The target is methylated-DNA--protein-cysteine methyltransferase from Halomonadaceae.

Target sequence: MAFTRFSSPIGEILLCSDAAGLERLVLAAEQTPDPAEVVRDDEALGEARDQLLGYLAGRRRHFSLNLAPGGSDFQRQVWSALLRIPYGETRTYGQLARQLGREGAARAIGAASGANPLPLLIPCHRLVAADGMGGYSGGIELKRRLLVLEGSLGRE

Starting minibinder sequence: SEDEEFLRSLSPSQRRAFENLLPIYRGLSPEGKREFRLWFRQNVGLFKDPEMFKKEAEEAKEDIERRAR

This is the structural model for those sequences.
Amino acid sequence: MAFTRFSSPIGEILLCSDAAGLERLVLAAEQTPDPAEVVRDDEALGEARDQLLGYLAGRRRHFSLNLAPGGSDFQRQVWSALLRIPYGETRTYGQLARQLGREGAARAIGAASGANPLPLLIPCHRLVAADGMGGYSGGIELKRRLLVLEGSLGRE
Amino acid sequence: SEDEEFLRSLSPSQRRAFENLLPIYRGLSPEGKREFRLWFRQNVGLFKDPEMFKKEAEEAKEDIERRAR
């Protein structure tokens, strides 16, 4: 496994990959992974870093990167559904539940969304509550900034 | 071509996975194909079961076509 760590407008980002693709992104990273398990390789992860920085600068709306997050079948279904929410749009937990044919599963979808190992790349910030923004693993202020960046905040 | 450049960017295993989706892919407009290639890169690593992945690809195709209408 490889990692890189870099500064961004939203703090330090830690990015990890395996042979299949990007597996983990840590916002506001304060720790470096165990060197016995992961090797720093800034060159191998340079394209991913550049795309993330481009997105945060408002210059990129789509990522062209291979994603390989670990998770349950249900979590992966939720993350795949999140990936289908277009830049600049949002969906409520209930809307995503109906899209997945799992009406009544809004809490489980919220839990799966909160377990997203690749924030930004899998756009869990685009999933909102019916009466407000809902939660976000990187904090509500960061979620607000991302929605403003994408032009979706203030649409209601 | 854009198809040839995309295929060269894939690993051998990813290329084999994409080949299983060619019947789905060929029916898309040029714009739909660009959207499908982005979807593929984001999703090929999310599914271990090829049959589940093909089902997700069929749903992605329908979403792409719906947005184009």

All structures and changes in binding described here are computational predictions, not experimental observations.

Trial 1, Asp63Glu, leaves predicted affinity essentially unchanged. Binder Asp63, in helix 4, forms a salt bridge with target Arg84, and the longer glutamate preserves it. Binder Glu56 also pairs with Arg84 in this model, without evident benefit. The starting design remains the baseline.

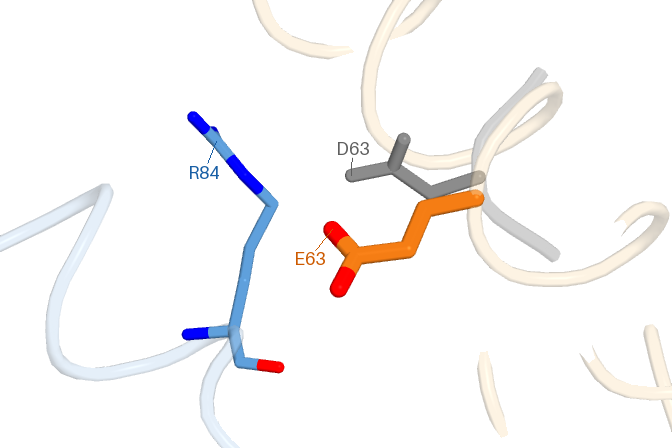
Asp63Glu beside target Arg84, with the old side chain in gray, the new one in orange and target residues in blue. The close-ups each come from a single predicted structure, whose polar contacts are dashed; a bond that most other predictions lack is treated as absent in the text.

In trial 2, Arg41Gln performs on a par with the baseline in silico. Binder Arg41, in helix 3, lies against target Ser64, hydrogen-bonds to it and makes a main-chain hydrogen bond with target Leu67. Glutamine loses the Leu67 bond but runs along Ser64, Leu65 and Asn66, hydrogen-bonding to Asn66 and the Ser64 backbone. The two sets of contacts appear to be of similar value, and the edit is not kept.

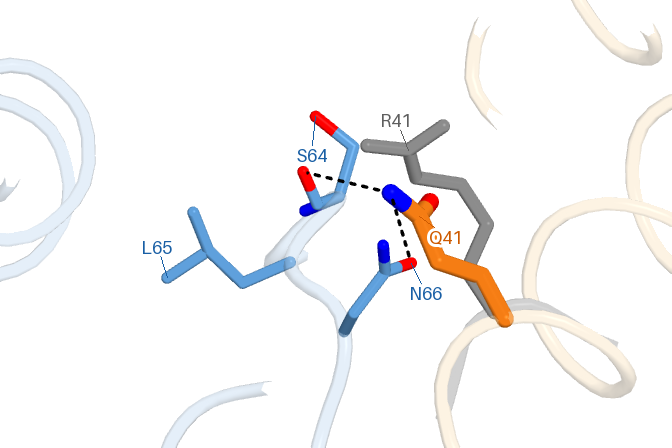
Arg41Gln with target Ser64, Leu65 and Asn66.

Trial 3, Arg41Pro, is computed to be neutral. Proline gives up the contacts with target Ser64, rests against Asn66 and retains the main-chain bond to Leu67. Although proline often disturbs helices, it is tolerated here, which suggests that this baseline depends little on the arginine side chain. Arg41 stays.

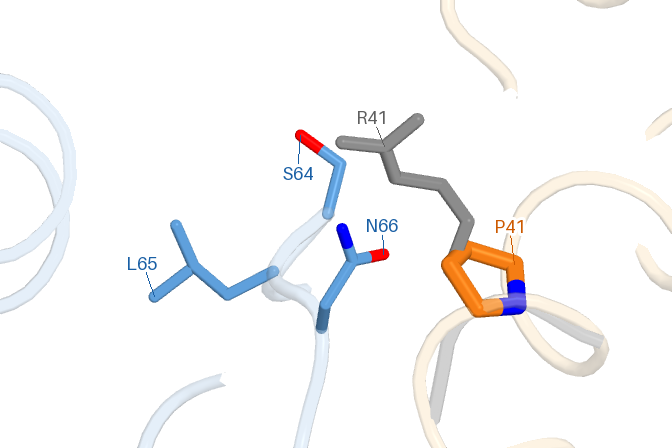
Arg41Pro with target Ser64, Leu65 and Asn66.

With Glu56Arg in trial 4, predicted affinity holds steady. Binder Glu56, in helix 4, only grazes target Ser80, and arginine makes no consistent contact with the target. The charge reversal probably matters little because the position is peripheral, and it is not adopted.

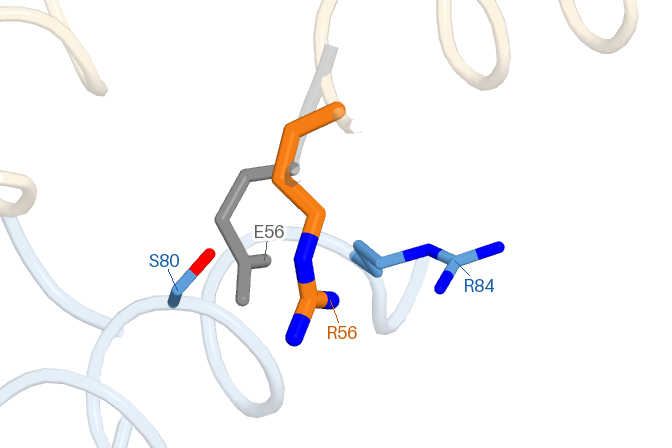
Glu56Arg near target Ser80 and Arg84.

Trial 5, Glu59Gln, neither raises nor lowers predicted affinity appreciably. Binder Glu59, also in helix 4, forms a salt bridge with target Arg84, whereas the uncharged glutamine only brushes that residue. Binder Glu56 pairs with Arg84 instead and may compensate. The baseline stands.

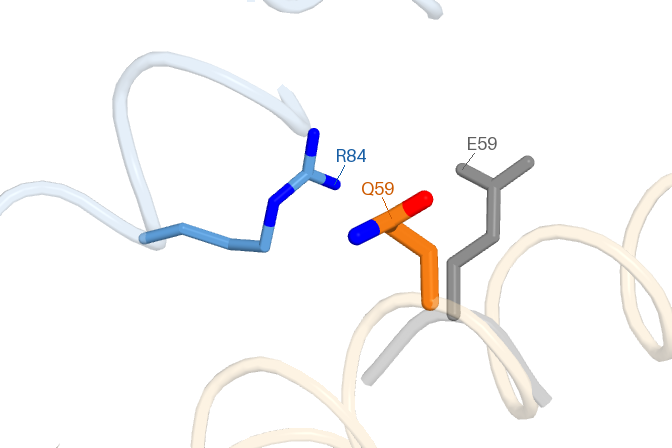
Glu59Gln beside target Arg84.

Glu59Asp, in trial 6, matches the baseline in silico and is set aside. Aspartate keeps the charge but is shorter, and the salt bridge with target Arg84 dwindles to a marginal contact. No replacement bridge appears this time, so the simpler reading of both edits at position 59 is that this ion pair is dispensable.

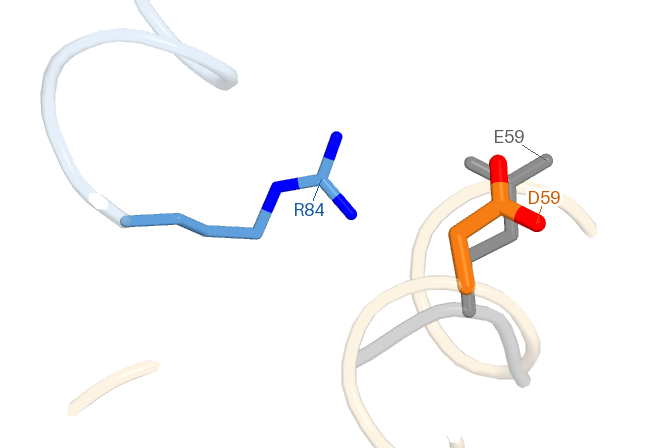
Glu59Asp beside target Arg84.

In trial 7, Arg41Lys is computed to make no real difference. Lysine leans on target Leu65 and loses the hydrogen bonds to Ser64 and Leu67, while neighboring binder Gln42 gains one to the backbone of target Phe63. This stretch of target loop seems to accept several arrangements, and the starting design is still the baseline.

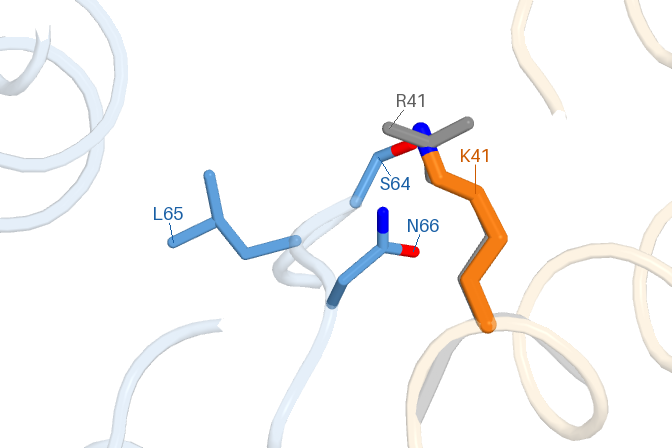
Arg41Lys with target Ser64, Leu65 and Asn66.

Trial 8, Gly45Ala, is computed to be favorable. Binder Gly45, in helix 3, makes only glancing contact with target Leu67, Ala68 and Pro69, but the added methyl group sits against Ala68. It plausibly fills a small nonpolar gap, and alanine also stabilizes a helix better than glycine does. Nearby, binder Leu46 gains packing against target Arg76, and binder Arg41 trades its hydrogen bond with Ser64 for contact with Asn66. This variant becomes the baseline.

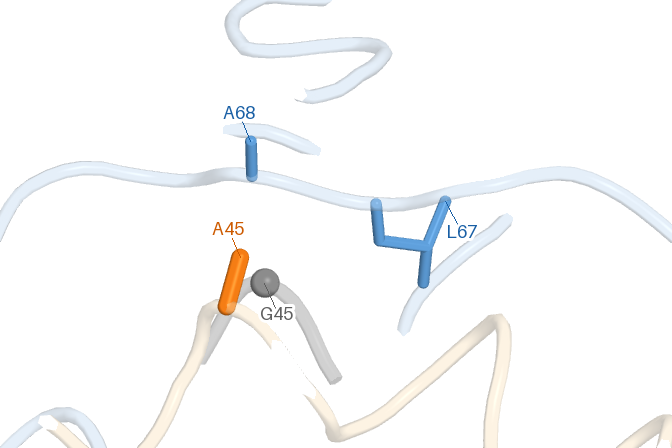
Gly45Ala with target Leu67 and Ala68.

Predicted affinity is about level after Gln14Arg in trial 9. In the current baseline, binder Gln14 of helix 2 lies just within reach of target Ala20 and Asn66. Arginine adds a hydrogen bond to the Ala20 backbone, but such a bond may do little more than replace one to water. Gln14 is retained.

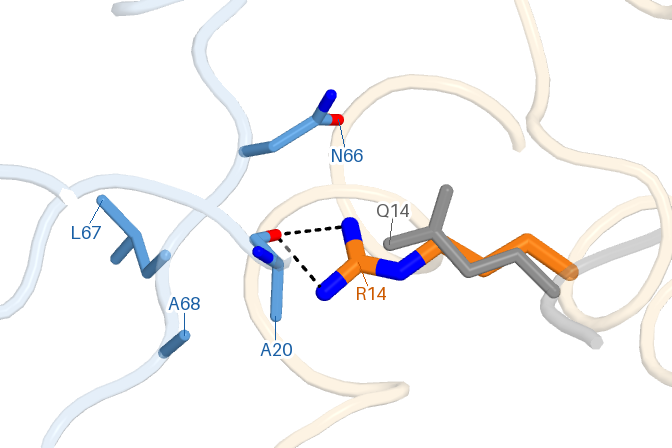
Gln14Arg with target Ala20, Asn66, Leu67 and Ala68.

In trial 10, Asp63Phe underperforms the baseline in silico. The salt bridge with target Arg84 gives way to an aromatic ring lying against the arginine, and a new bridge from binder Glu56 does not make up the difference. A large hydrophobic group probably suits this charged edge of the interface less well than a carboxylate does. The edit is dropped.

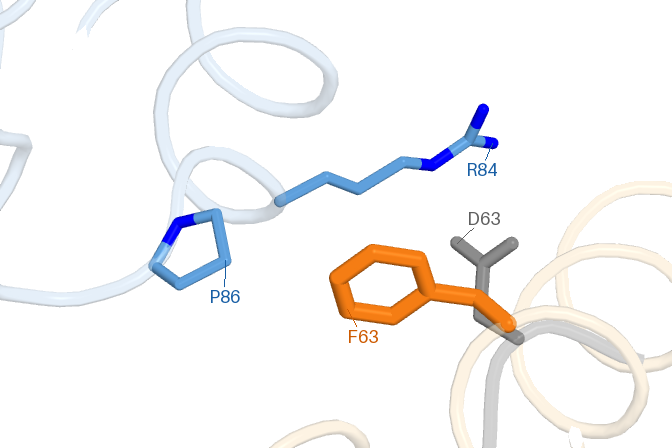
Asp63Phe with target Arg84 and Pro86.

Trial 11 repeats Asp63Glu, now with Ala45 present, and is computed to be neutral. The salt bridge with target Arg84 again survives the extra methylene. Either acidic residue appears to serve, and Asp63 stays in the baseline.

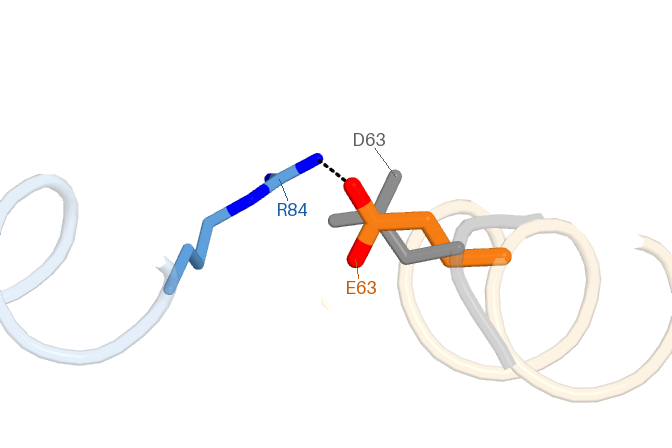
Asp63Glu beside target Arg84 in the Ala45 design.

With Leu46Gly in trial 12, predicted affinity falls sharply. Binder Leu46, in helix 3, nestles among target Pro69, Arg76, Trp79 and Ser80, and also has a hydrogen bond to Arg76 that involves the backbone. The glycine variant cannot be placed reliably on the target, so its contacts are unknown. Removing the side chain presumably empties a largely nonpolar pocket and may also loosen the helix. Leu46 is kept.

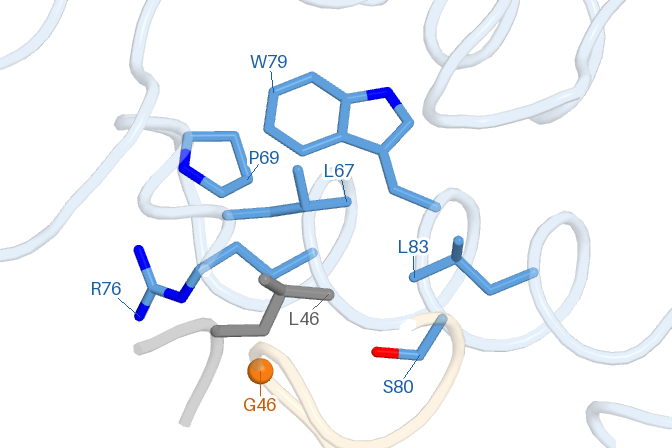
Leu46Gly with target Leu67, Pro69, Arg76, Trp79, Ser80 and Leu83.

Trial 13, Ala45Val, is computed to be strongly unfavorable. Binder Ala45 fits against target Ala68, whereas the valine variant yields no trustworthy binding arrangement. Taken with the glycine result, this suggests a space with room for a methyl group but not for a branched side chain. Valine's weaker helix preference may add to the cost. Ala45 remains.

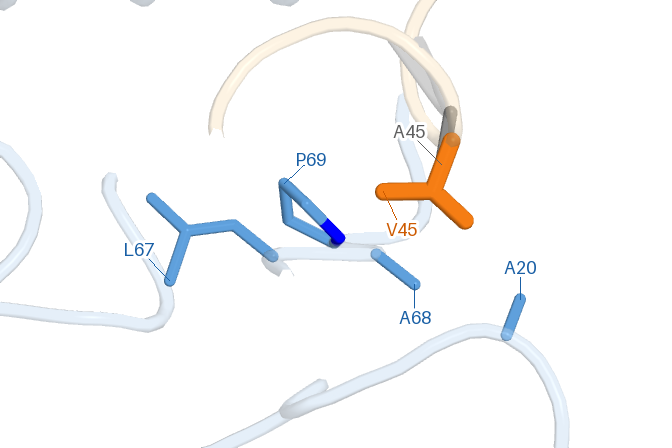
Ala45Val, laid onto the earlier design's pose, with target Ala20, Leu67, Ala68 and Pro69.

In trial 14, Leu38Arg outperforms the baseline in silico by a wide margin. Binder Leu38, in helix 3, touches only target Ser64, while arginine extends along His62, Phe63 and Ser64. Its long chain and polar tip may suit this loop surface better than a compact hydrophobic group. In addition, binder Arg41 returns to Ser64 and hydrogen-bonds to its backbone, and binder Ser9, in helix 1, gains a backbone hydrogen bond with target Asn66. The improvement may therefore reflect better seating along the whole loop, and it comes despite loss of the bridge between binder Asp63 and target Arg84. The new baseline carries Ala45 and Arg38.

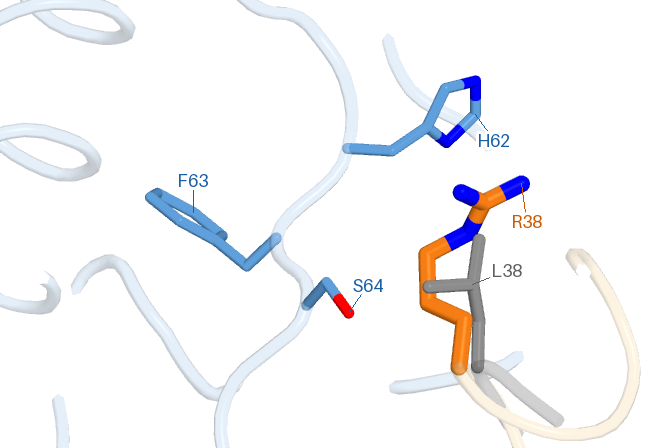
Leu38Arg with target His62, Phe63 and Ser64.

Predicted affinity falls with Arg41His in trial 15. In this baseline, binder Arg41 spans target Ser64, Leu65 and Asn66, hydrogen-bonding to Ser64, Asn66 and the Leu67 main chain. Histidine keeps the Asn66 and Leu67 interactions but no longer reaches Ser64 or Leu65. The bonds from binder Ser9 to target Asn66 and from binder Gln14 to the target Ala20 backbone also disappear. Arg41 may matter more now that it belongs to a wider network, although the residues tolerated earlier are untested in this background. The edit is discarded.

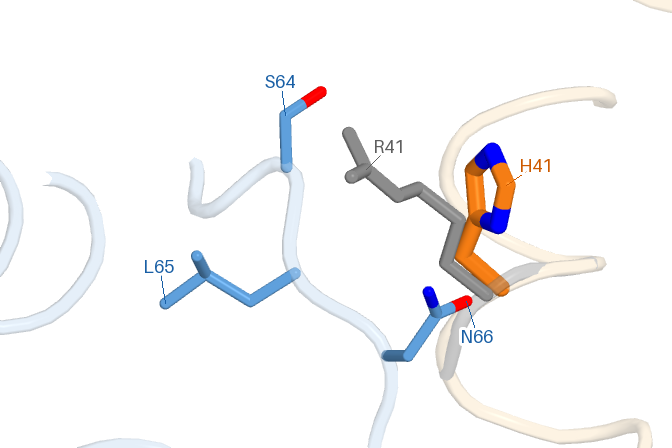
Arg41His with target Ser64, Leu65 and Asn66.

Trial 16, Arg41Ile, is computed to be markedly unfavorable and is not carried forward. Isoleucine contacts only target Leu65, all the hydrogen bonds at position 41 are lost, and those from binder Ser9 and Gln14 go with them. Lysine was tolerated with similarly sparse contacts in the starting design, so the penalty may reflect the newer network, a poor fit of the branched side chain, or both.

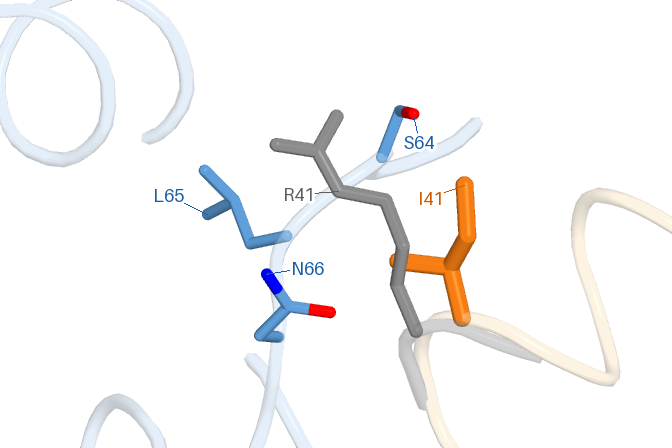
Arg41Ile with target Ser64, Leu65 and Asn66.

In trial 17, Ser11Thr raises predicted affinity. Binder Ser11, in the loop between helices 1 and 2, scarcely reaches target Ala19, while threonine settles against Ala20. The extra methyl group probably adds a small nonpolar contact while leaving a hydroxyl in place. The edit is kept.

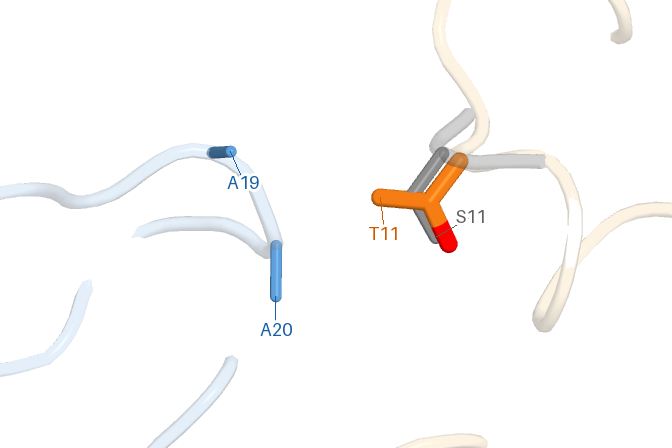
Ser11Thr with target Ala19 and Ala20.

The best design overall is Ser11Thr + Leu38Arg + Gly45Ala, which far outperforms the starting design in silico and has a confidently modelled interface.

Final minibinder sequence: SEDEEFLRSLTPSQRRAFENLLPIYRGLSPEGKREFRRWFRQNVALFKDPEMFKKEAEEAKEDIERRAR

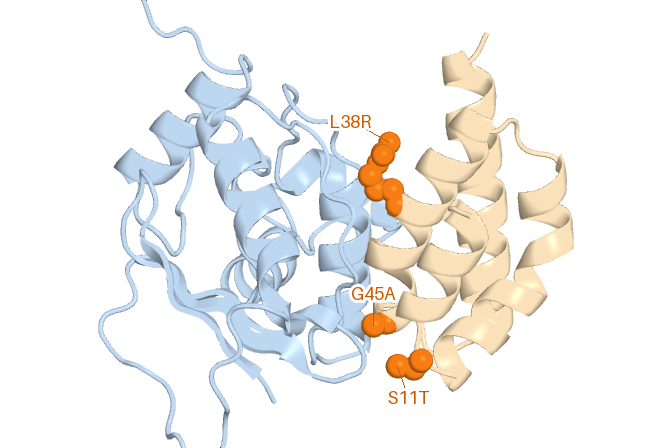
The final complex, with the target in pale blue, the binder in pale orange and the side chains that differ from the start as orange spheres.

The predictions favor a binder whose helix 3 follows the target loop from His62 to Pro69 and reaches the helix bearing Arg76, Trp79 and Ser80. At the center, they favor a substantial hydrophobic side chain at binder position 46, where leucine sits by target Pro69 and Trp79, and alanine at position 45 against target Ala68. Along the loop, they favor long side chains with polar tips: Arg38 over target His62 to Ser64 and, in that setting, Arg41 over Ser64 to Asn66. Threonine at binder position 11 adds a useful contact with target Ala20. Binder Gln42, Asn43, Phe47 and Lys48 also touch the target helix, but their importance is untested.

The acidic residues at binder positions 56, 59 and 63 all pair with target Arg84 in the final model, yet no single bridge appears essential, and aspartate or glutamate serves at 63. The predictions argue against glycine at 46, valine or glycine at 45, phenylalanine at 63, and histidine or isoleucine at 41 once Arg38 is present. Overall, they reward side chains sized to fit the target surface more than an extra isolated hydrogen bond or ion pair.